Engineer: The starting design is a nanobody against a SelT/SelW/SelH family protein from an unclassified Psychrilyobacter, possibly just one domain of it.

The target reads: MKPVLSIEFCISCGYEKRALTLMETFVRLYKNDVSSFNLIPSSGGAFEIKFEDLLIFSKRSEDRFPITEELLRTLDEKIRDKK

The nanobody reads: EVQLVESGGGLVQAGGSLRLSCAASGFTISNNRMYWYRQAPGKEREWVAAITSDGNTAYADSVKGRFTISRDNSKNTVYLQMNSLKPEDTAVYYCNVYLLVSRYGYYDYWGQGTQVTVSS

The two are predicted to dock like this:
Amino acid sequence: MKPVLSIEFCISCGYEKRALTLMETFVRLYKNDVSSFNLIPSSGGAFEIKFEDLLIFSKRSEDRFPITEELLRTLDEKIRDKK
Amino acid sequence: EVQLVESGGGLVQAGGSLRLSCAASGFTISNNRMYWYRQAPGKEREWVAAITSDGNTAYADSVKGRFTISRDNSKNTVYLQMNSLKPEDTAVYYCNVYLLVSRYGYYDYWGQGTQVTVSS
Repeated sequence: MKPVLSIEFCISCGYEKRALTLMETFVRLYKNDVSSFNLIPSSGGAFEIKFEDLLIFSKRSEDRFPITEELLRTLDEKIRDKK
Repeated sequence: EVQLVESGGGLVQAGGSLRLSCAASGFTISNNRMYWYRQAPGKEREWVAAITSDGNTAYADSVKGRFTISRDNSKNTVYLQMNSLKPEDTAVYYCNVYLLVSRYGYYDYWGQGTQVTVSS
């Protein structure tokens, strides 16, 4: 069963453009490797990225937005590990 | 031995075009995601473009509509066509692959880079 890739983002913080831009990249690169892509409105300054039940980036933990390079590396590795 | 060799950089006026090439050896590009990155002096390296094994492409917002990543599997070569160049595109451009190497795990392989300088 193919994994789920999600972005939880603080909607009251105005992070929707960041979330949508990142999700476009995810869809273009991973549409054949993932069963669904979820955008999850949230609060509290959230910008949290999960691959299935694994948290691969947390703005709450890192106190910054993710760098696309580090996300692509992590996702490429996790997807290859499931094959 | 895995190697990536970039070429095609140079000096060009704003509004001009360049085509970069990345010749790969030691692995087959058709089975792998291939990337272009760039690094301007004093800045962190940034992602520019990617192409998947299925031929899907994605670009950083700063280059969308101006740059095109492509590949020629018969030459084991990846390209970056850069149009409408701006001074802020000035950087060393690197080809990259993230590759499973035997039992040692995944490794980042980078070329030496090719300089692109865009004058105003």

How does it sit?

Analyst: All the structures and binding effects here are computed, not measured. Numbering runs sequentially along each chain, with no antibody scheme.

The nanobody covers a mostly helical surface. Its framework Trp47 rests against target Thr25, Thr68 and Leu72, while its Tyr35 meets Leu72 and hydrogen-bonds to Asp76. CDR2 gathers around target Leu29, and CDR3 lies along target Arg73, Glu77 and Arg80.

Engineer: The first round is p.Ala58Thr + p.Tyr98His. In CDR2, Ala58 nestles against target Thr25, Arg28 and Leu29. In CDR3, Tyr98 lies on target Arg73 and Glu77, hydrogen-bonding to Glu77 and, through its backbone, to Arg80. Would this variant lose its grip?

Analyst: Yes, its predicted grip loosens greatly, and no reliable binding arrangement emerges. Threonine may crowd a spot that suits alanine, or the smaller histidine may fall short of tyrosine's partners. The pair can't be separated, and neither is kept.

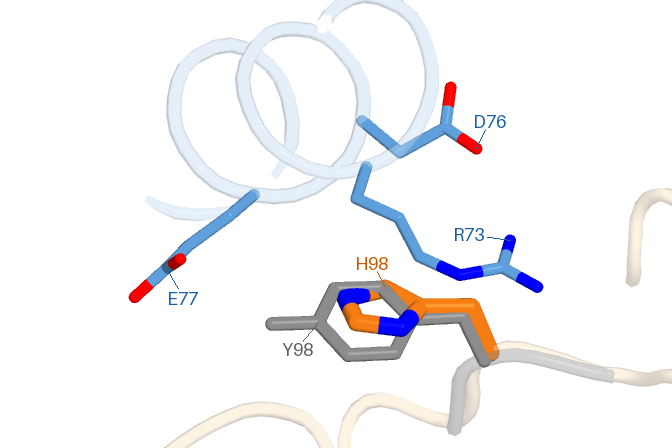
p.Tyr98His laid onto the earlier pose beside target Arg73, Asp76 and Glu77, with the old side chain gray, the new one orange and target residues blue. These views use one predicted model apiece and draw its polar contacts as dashes; the discussion ignores those that don't recur across predictions.

Engineer: Next is p.Asn96Glu + p.Leu99Tyr, both in CDR3. Asn96 hydrogen-bonds to target Arg73, and Leu99 only grazes Arg80. Is the result a stronger or weaker binder?

Analyst: Weaker, by prediction, and its placement is too uncertain to read contacts from. An acid near arginine sounds attractive, but the binder's Asp108 already pairs with Arg73, so another may be unwelcome. The bulkier tyrosine could also be responsible. The starting design stays.

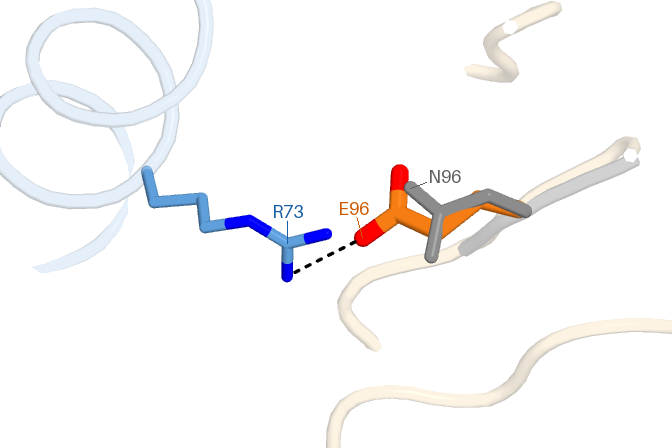
p.Asn96Glu beside target Arg73.

Engineer: How is the thermodynamic favourability of binding affected by p.Thr52Asn + p.Thr57Asp? In CDR2, Thr52 leans on target Leu29 and Thr57 brushes Arg28.

Analyst: It is predicted to go up. Asn52 still touches Leu29 and adds hydrogen bonds to the target backbone at Arg28 and Leu29. Asp57 forms a salt bridge with Arg28 and hydrogen-bonds to it through its own backbone. These polar links plausibly outweigh losing Ala58's contact with Arg28 and Tyr98's hydrogen bond to Glu77, though neither substitution earns sole credit. This becomes the best design so far.

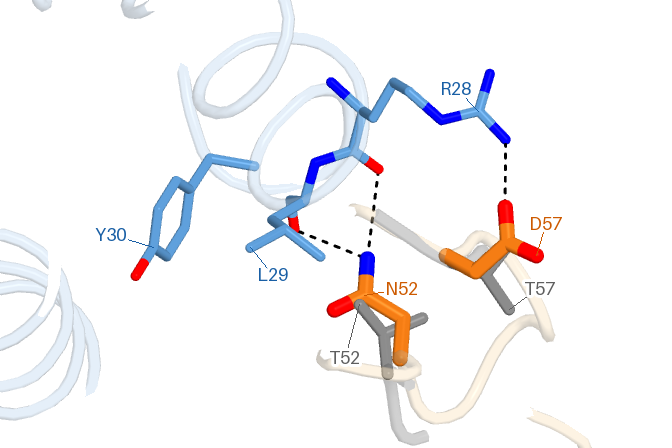
p.Thr52Asn + p.Thr57Asp with target Arg28, Leu29 and Tyr30.

Engineer: On that design comes p.Leu100Arg, where the CDR3 leucine has no lasting contact with the target. Would the grip loosen?

Analyst: No, the modelled grip tightens. Arg100 forms a salt bridge with target Asp81, which the binder's Tyr106 now hydrogen-bonds to as well. Tyr98 gains contact with target Arg73 and recovers its bond to Glu77, while the binder's Arg33 slips off Leu29. The long, positive side chain probably helps by reaching an acid that leucine cannot use. It is carried forward.

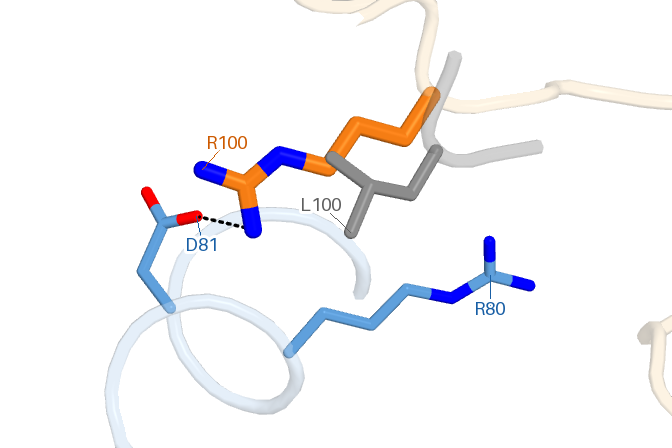
p.Leu100Arg with target Arg80 and Asp81.

Engineer: Take p.Asn56Asp. This CDR2 asparagine lightly touches target Arg28, Leu29, Lys31 and Asn32. Would you call the result stronger or weaker?

Analyst: Weaker, as computed, so it is dropped. Asp56 does form salt bridges with Arg28 and Lys31, and some contacts shift in its favour. But the binder's Tyr35 leaves target Leu72, and Tyr98 loses its contact with Arg73 and its bond to Glu77. Exposed salt bridges compete with water and may not repay those central losses.

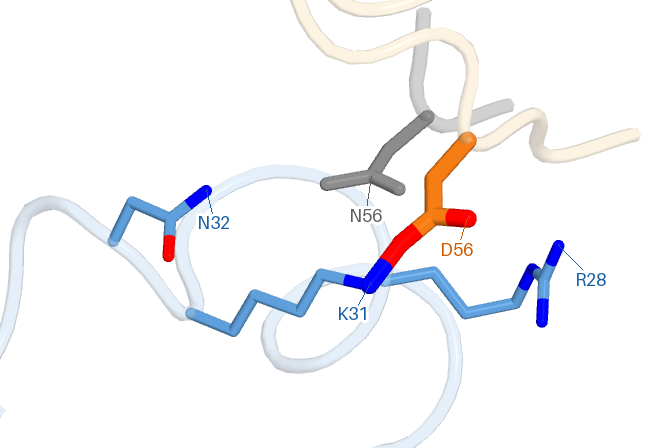
p.Asn56Asp with target Arg28, Lys31 and Asn32.

Engineer: What does p.Tyr104Gly do to the favourability of binding? That CDR3 tyrosine makes no consistent contact.

Analyst: It is essentially unaffected in the prediction. Glycine doesn't engage the target either, so the ring seems dispensable. The best design so far keeps its tyrosine.

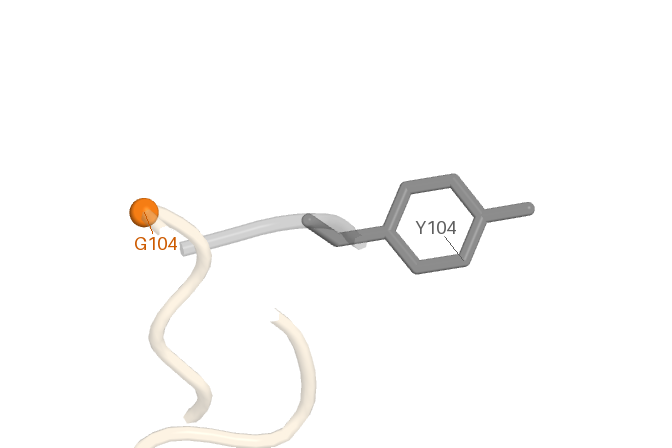
p.Tyr104Gly, with the old binder laid onto the new pose and no target residue near enough to draw.

Engineer: In CDR1, the binder's Ile29 also stays clear of the target. Would p.Ile29Val lose grip?

Analyst: Yes, the grip is expected to loosen. Valine stays clear too, and the only contact change is the binder's Arg33 returning to target Leu29, which doesn't explain it. Perhaps the larger isoleucine supports the loop from within. Ile29 stays.

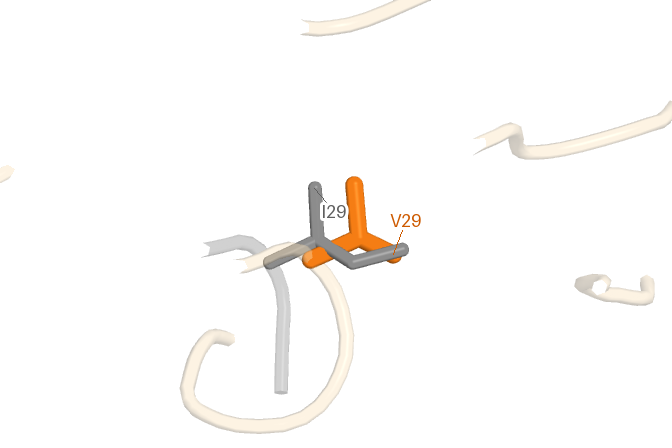
p.Ile29Val, with no target residue within drawing range.

Engineer: Now p.Asn56Asp + p.Asp57Thr. Asn56 skims target Arg28, Leu29, Lys31 and Asn32, while Asp57 has its salt bridge and backbone bond to Arg28. Stronger or weaker?

Analyst: The prediction is weaker. Asp56 pairs with target Lys31, but Thr57 only grazes Arg28. In CDR3, Arg100 loses target Asp81, Tyr98 loses its bond to Glu77, and Tyr106 comes off Glu77. Moving the negative charge along CDR2 may unsettle the other side of the interface. Neither substitution is kept.

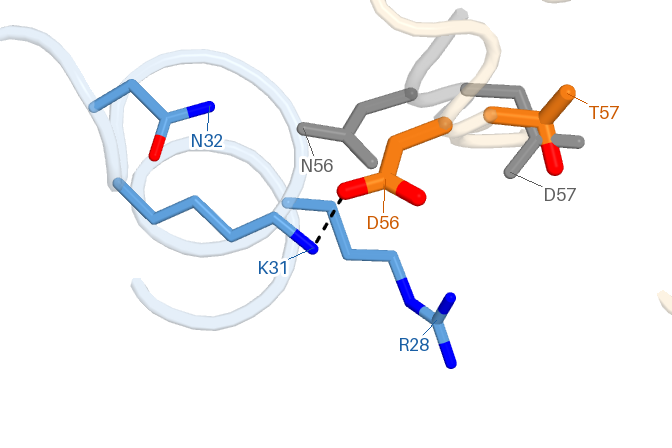
p.Asn56Asp + p.Asp57Thr with target Arg28, Lys31 and Asn32.

Engineer: Asn31, in the binder's CDR1, just reaches target Arg80. How does favourability respond to p.Asn31Ser?

Analyst: The computed favourability goes down. Serine touches Arg80 just as faintly. The binder's Tyr98 loses its hold on target Glu77, although Tyr106 gains a hydrogen bond to that residue's backbone. The effect looks indirect, perhaps through how CDR1 supports CDR3. Asn31 remains.

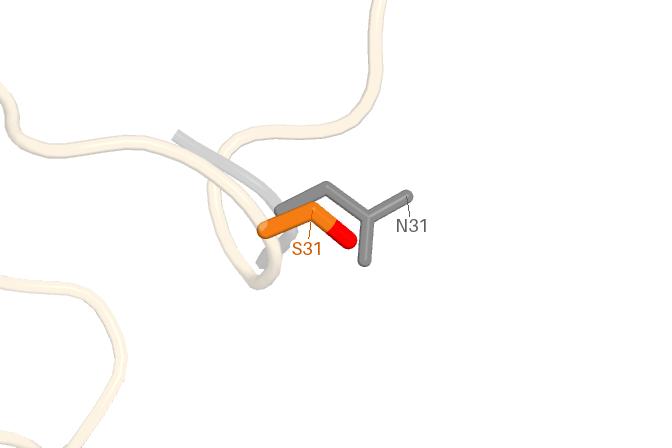
p.Asn31Ser, with no target residue close enough to show.

Engineer: Then there is p.Asn96Asp. By now the binder's Asn96 makes only slight contact with target Arg73. Would this one lose grip?

Analyst: Yes, the predicted grip loosens sharply, leaving no dependable placement. This substitution stands alone, and both variants with an acid here fare badly. I infer that negative charge sits poorly near the binder's Asp108 and the acids surrounding target Arg73. Asn96 is retained.

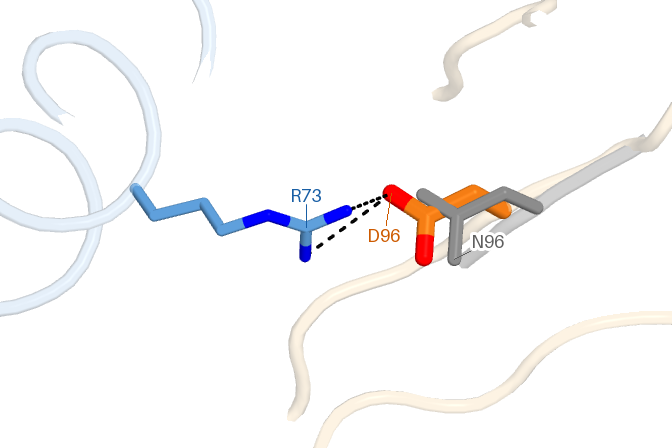
p.Asn96Asp beside target Arg73.

Engineer: Consider p.Arg33Ser + p.Asp57Glu. In CDR1, Arg33 lies against target Tyr30 and forms a salt bridge with Asp76. Asp57 still holds target Arg28. Stronger or weaker?

Analyst: Stronger, according to the prediction, and it becomes the best design so far. Yet both salt bridges vanish: Ser33 only brushes Asp76, and Glu57 brushes Arg28 and Leu29. The binder's Asp54 settles against target Asn32, but Asn52 loses its packing against Leu29, and Asp54 and Asp61 approach like charges on target Asp33 and Glu24. The contacts don't explain the gain. Removing a bulky arginine might ease the fit, but this round can't assign credit.

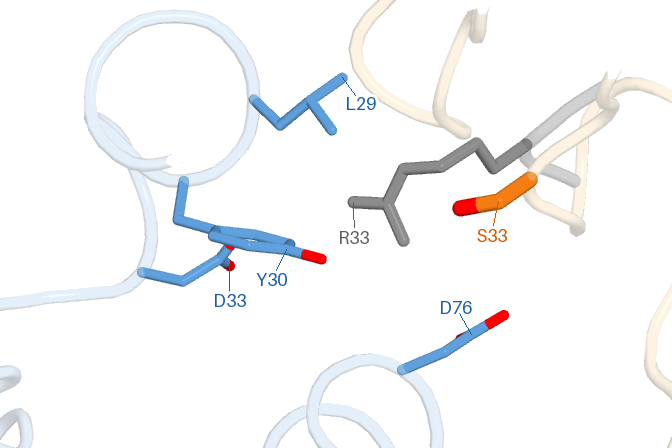
p.Arg33Ser with target Leu29, Tyr30, Asp33 and Asp76.

Engineer: On this new background, the binder's Tyr104 still has no regular partner. How does p.Tyr104Gly affect favourability here?

Analyst: The modelled value again stays about level. Glycine finds no partner either, consistent with a position outside the interface. The design is left as it is.

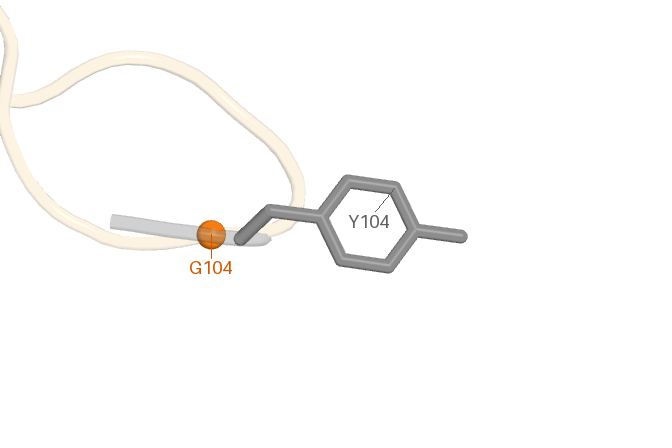
p.Tyr104Gly, with no target residue near enough to appear.

Engineer: The binder's Glu57 has only glancing contact with target Arg28 and Leu29. Would p.Glu57Thr loosen the grip?

Analyst: No, the expected grip stays about the same. Threonine makes the same light contacts, so this background apparently needs no charge there. That hints that Ser33 matters more to the earlier gain. Glu57 stays, since nothing improves.

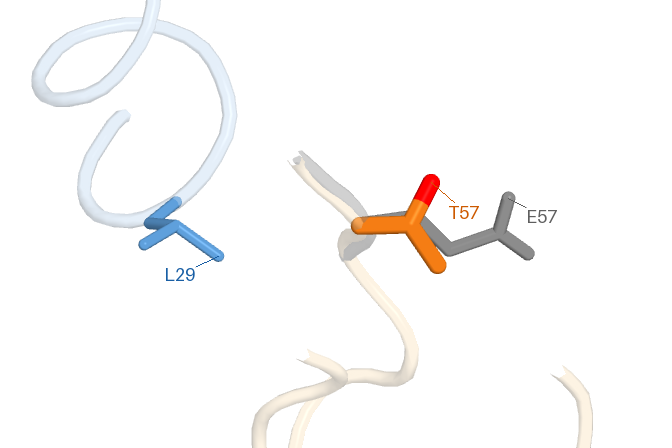
p.Glu57Thr beside target Leu29.

Engineer: What about p.Asn56Asp + p.Tyr104Gly? Asn56 now rests against target Lys31, and Tyr104 remains out of contact. Stronger or weaker?

Analyst: Neither; predicted binding is comparable to before. Asp56 forms a salt bridge with Lys31, and Gly104 stays away from the target. The binder's Asn32 loses a hydrogen bond to target Arg80, while its Asp54 leaves both target Asn32 and the repulsive Asp33. These changes may cancel out, and the pair isn't adopted.

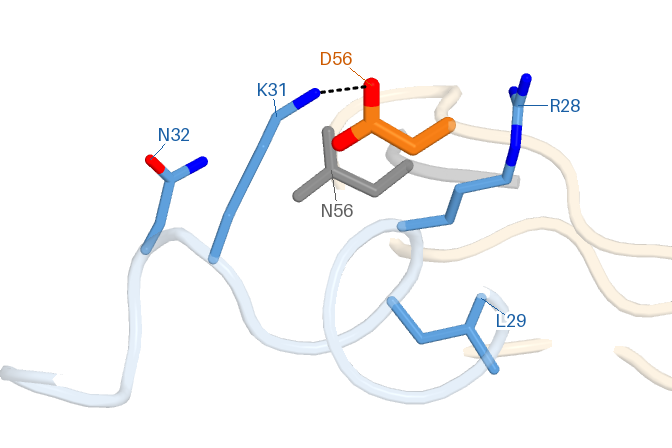
p.Asn56Asp with target Arg28, Leu29, Lys31 and Asn32.

Engineer: Next, p.Glu57Gln + p.Arg100Leu. Glu57 skims target Arg28 and Leu29, and Arg100 pairs with Asp81. What happens to favourability?

Analyst: It is predicted to fall. Gln57 keeps the same faint contacts, while Leu100 gives up the salt bridge and merely grazes target Arg80. Losing arginine is the likelier cause, since introducing it alone helps earlier and position 57 tolerates neutral threonine. Both substitutions are discarded.

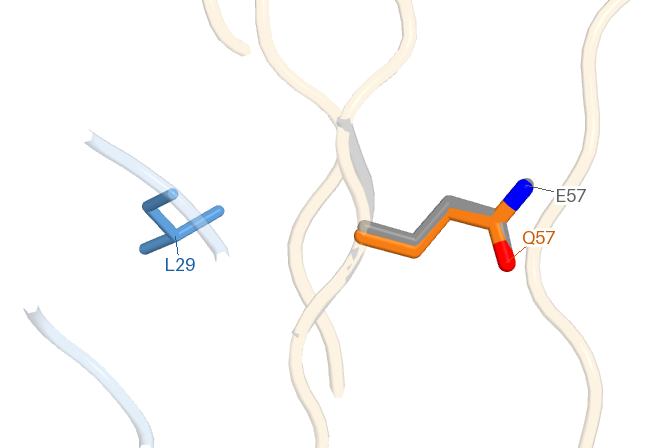
p.Glu57Gln beside target Leu29.

Engineer: Take p.Ser33Arg + p.Leu99Tyr. The binder's Ser33 lightly touches target Asp76, and Leu99 has no persistent contact. Would the variant lose grip?

Analyst: Yes, the computed grip loosens greatly. Arg33 forms salt bridges with target Asp33 and Asp76, lies against Leu29 and Tyr30, and hydrogen-bonds to the Leu29 backbone. Tyr99 finds no steady partner. Elsewhere, the binder's Arg45 loses its salt bridge with target Glu69, and Asp54 leaves Asn32. Arginine may cost more to accommodate than its contacts return, but both variants carrying Tyr99 do poorly, so either could be responsible. Neither is kept.

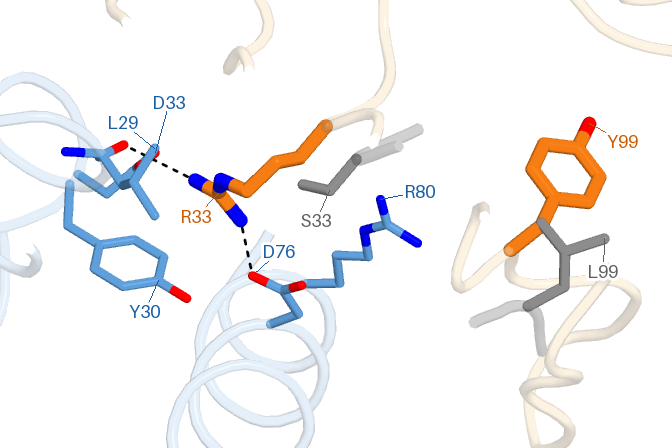
p.Ser33Arg + p.Leu99Tyr with target Leu29, Tyr30, Asp33, Asp76 and Arg80.

Engineer: Which design comes out best overall?

Analyst: The one carrying p.Arg33Ser + p.Thr52Asn + p.Thr57Glu + p.Leu100Arg. It is predicted to bind far better than the start, with a confidently modelled interface.

Its sequence is: EVQLVESGGGLVQAGGSLRLSCAASGFTISNNSMYWYRQAPGKEREWVAAINSDGNEAYADSVKGRFTISRDNSKNTVYLQMNSLKPEDTAVYYCNVYLRVSRYGYYDYWGQGTQVTVSS

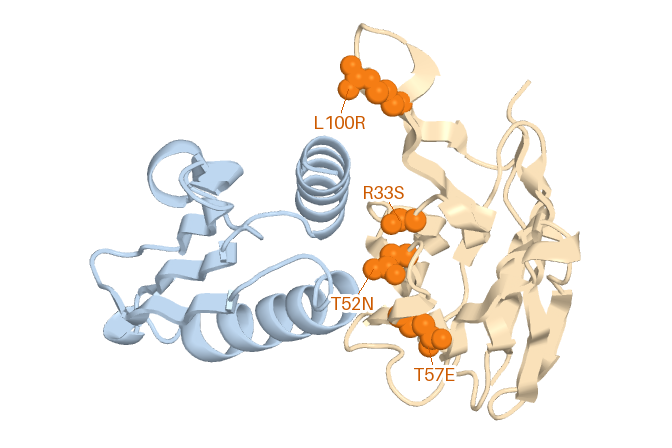
The whole final complex, with the target pale blue, the binder pale orange and side chains that differ from the start as orange spheres.

Engineer: So what does this target want from a binder?

Analyst: The predictions favor an aromatic centre: binder Trp47 and Tyr35 over target Leu72, Tyr37 against Glu69, and Tyr98 and Tyr106 along Arg73, Glu77 and Arg80. Around target Leu29, they favor small Ala50 and Ala58, with Asn52 bonding to its backbone. Opposite charges complete the interface, with binder Arg100 meeting Asp81, Asp108 meeting Arg73, Arg45 meeting Glu69 and Lys64 meeting Glu24. Of these, only Arg100 is tested alone.

They lean toward a small residue at binder position 33, and tolerate threonine at 57 and glycine at 104. They argue against an acid at 96, shortening the binder's Ile29 or Asn31 and, less certainly, tyrosine at 99 or changing Ala58 and Tyr98 together. Aspartate at 56 brings no predicted gain despite its salt bridges, so a new charge pair is best judged by what happens across the whole interface.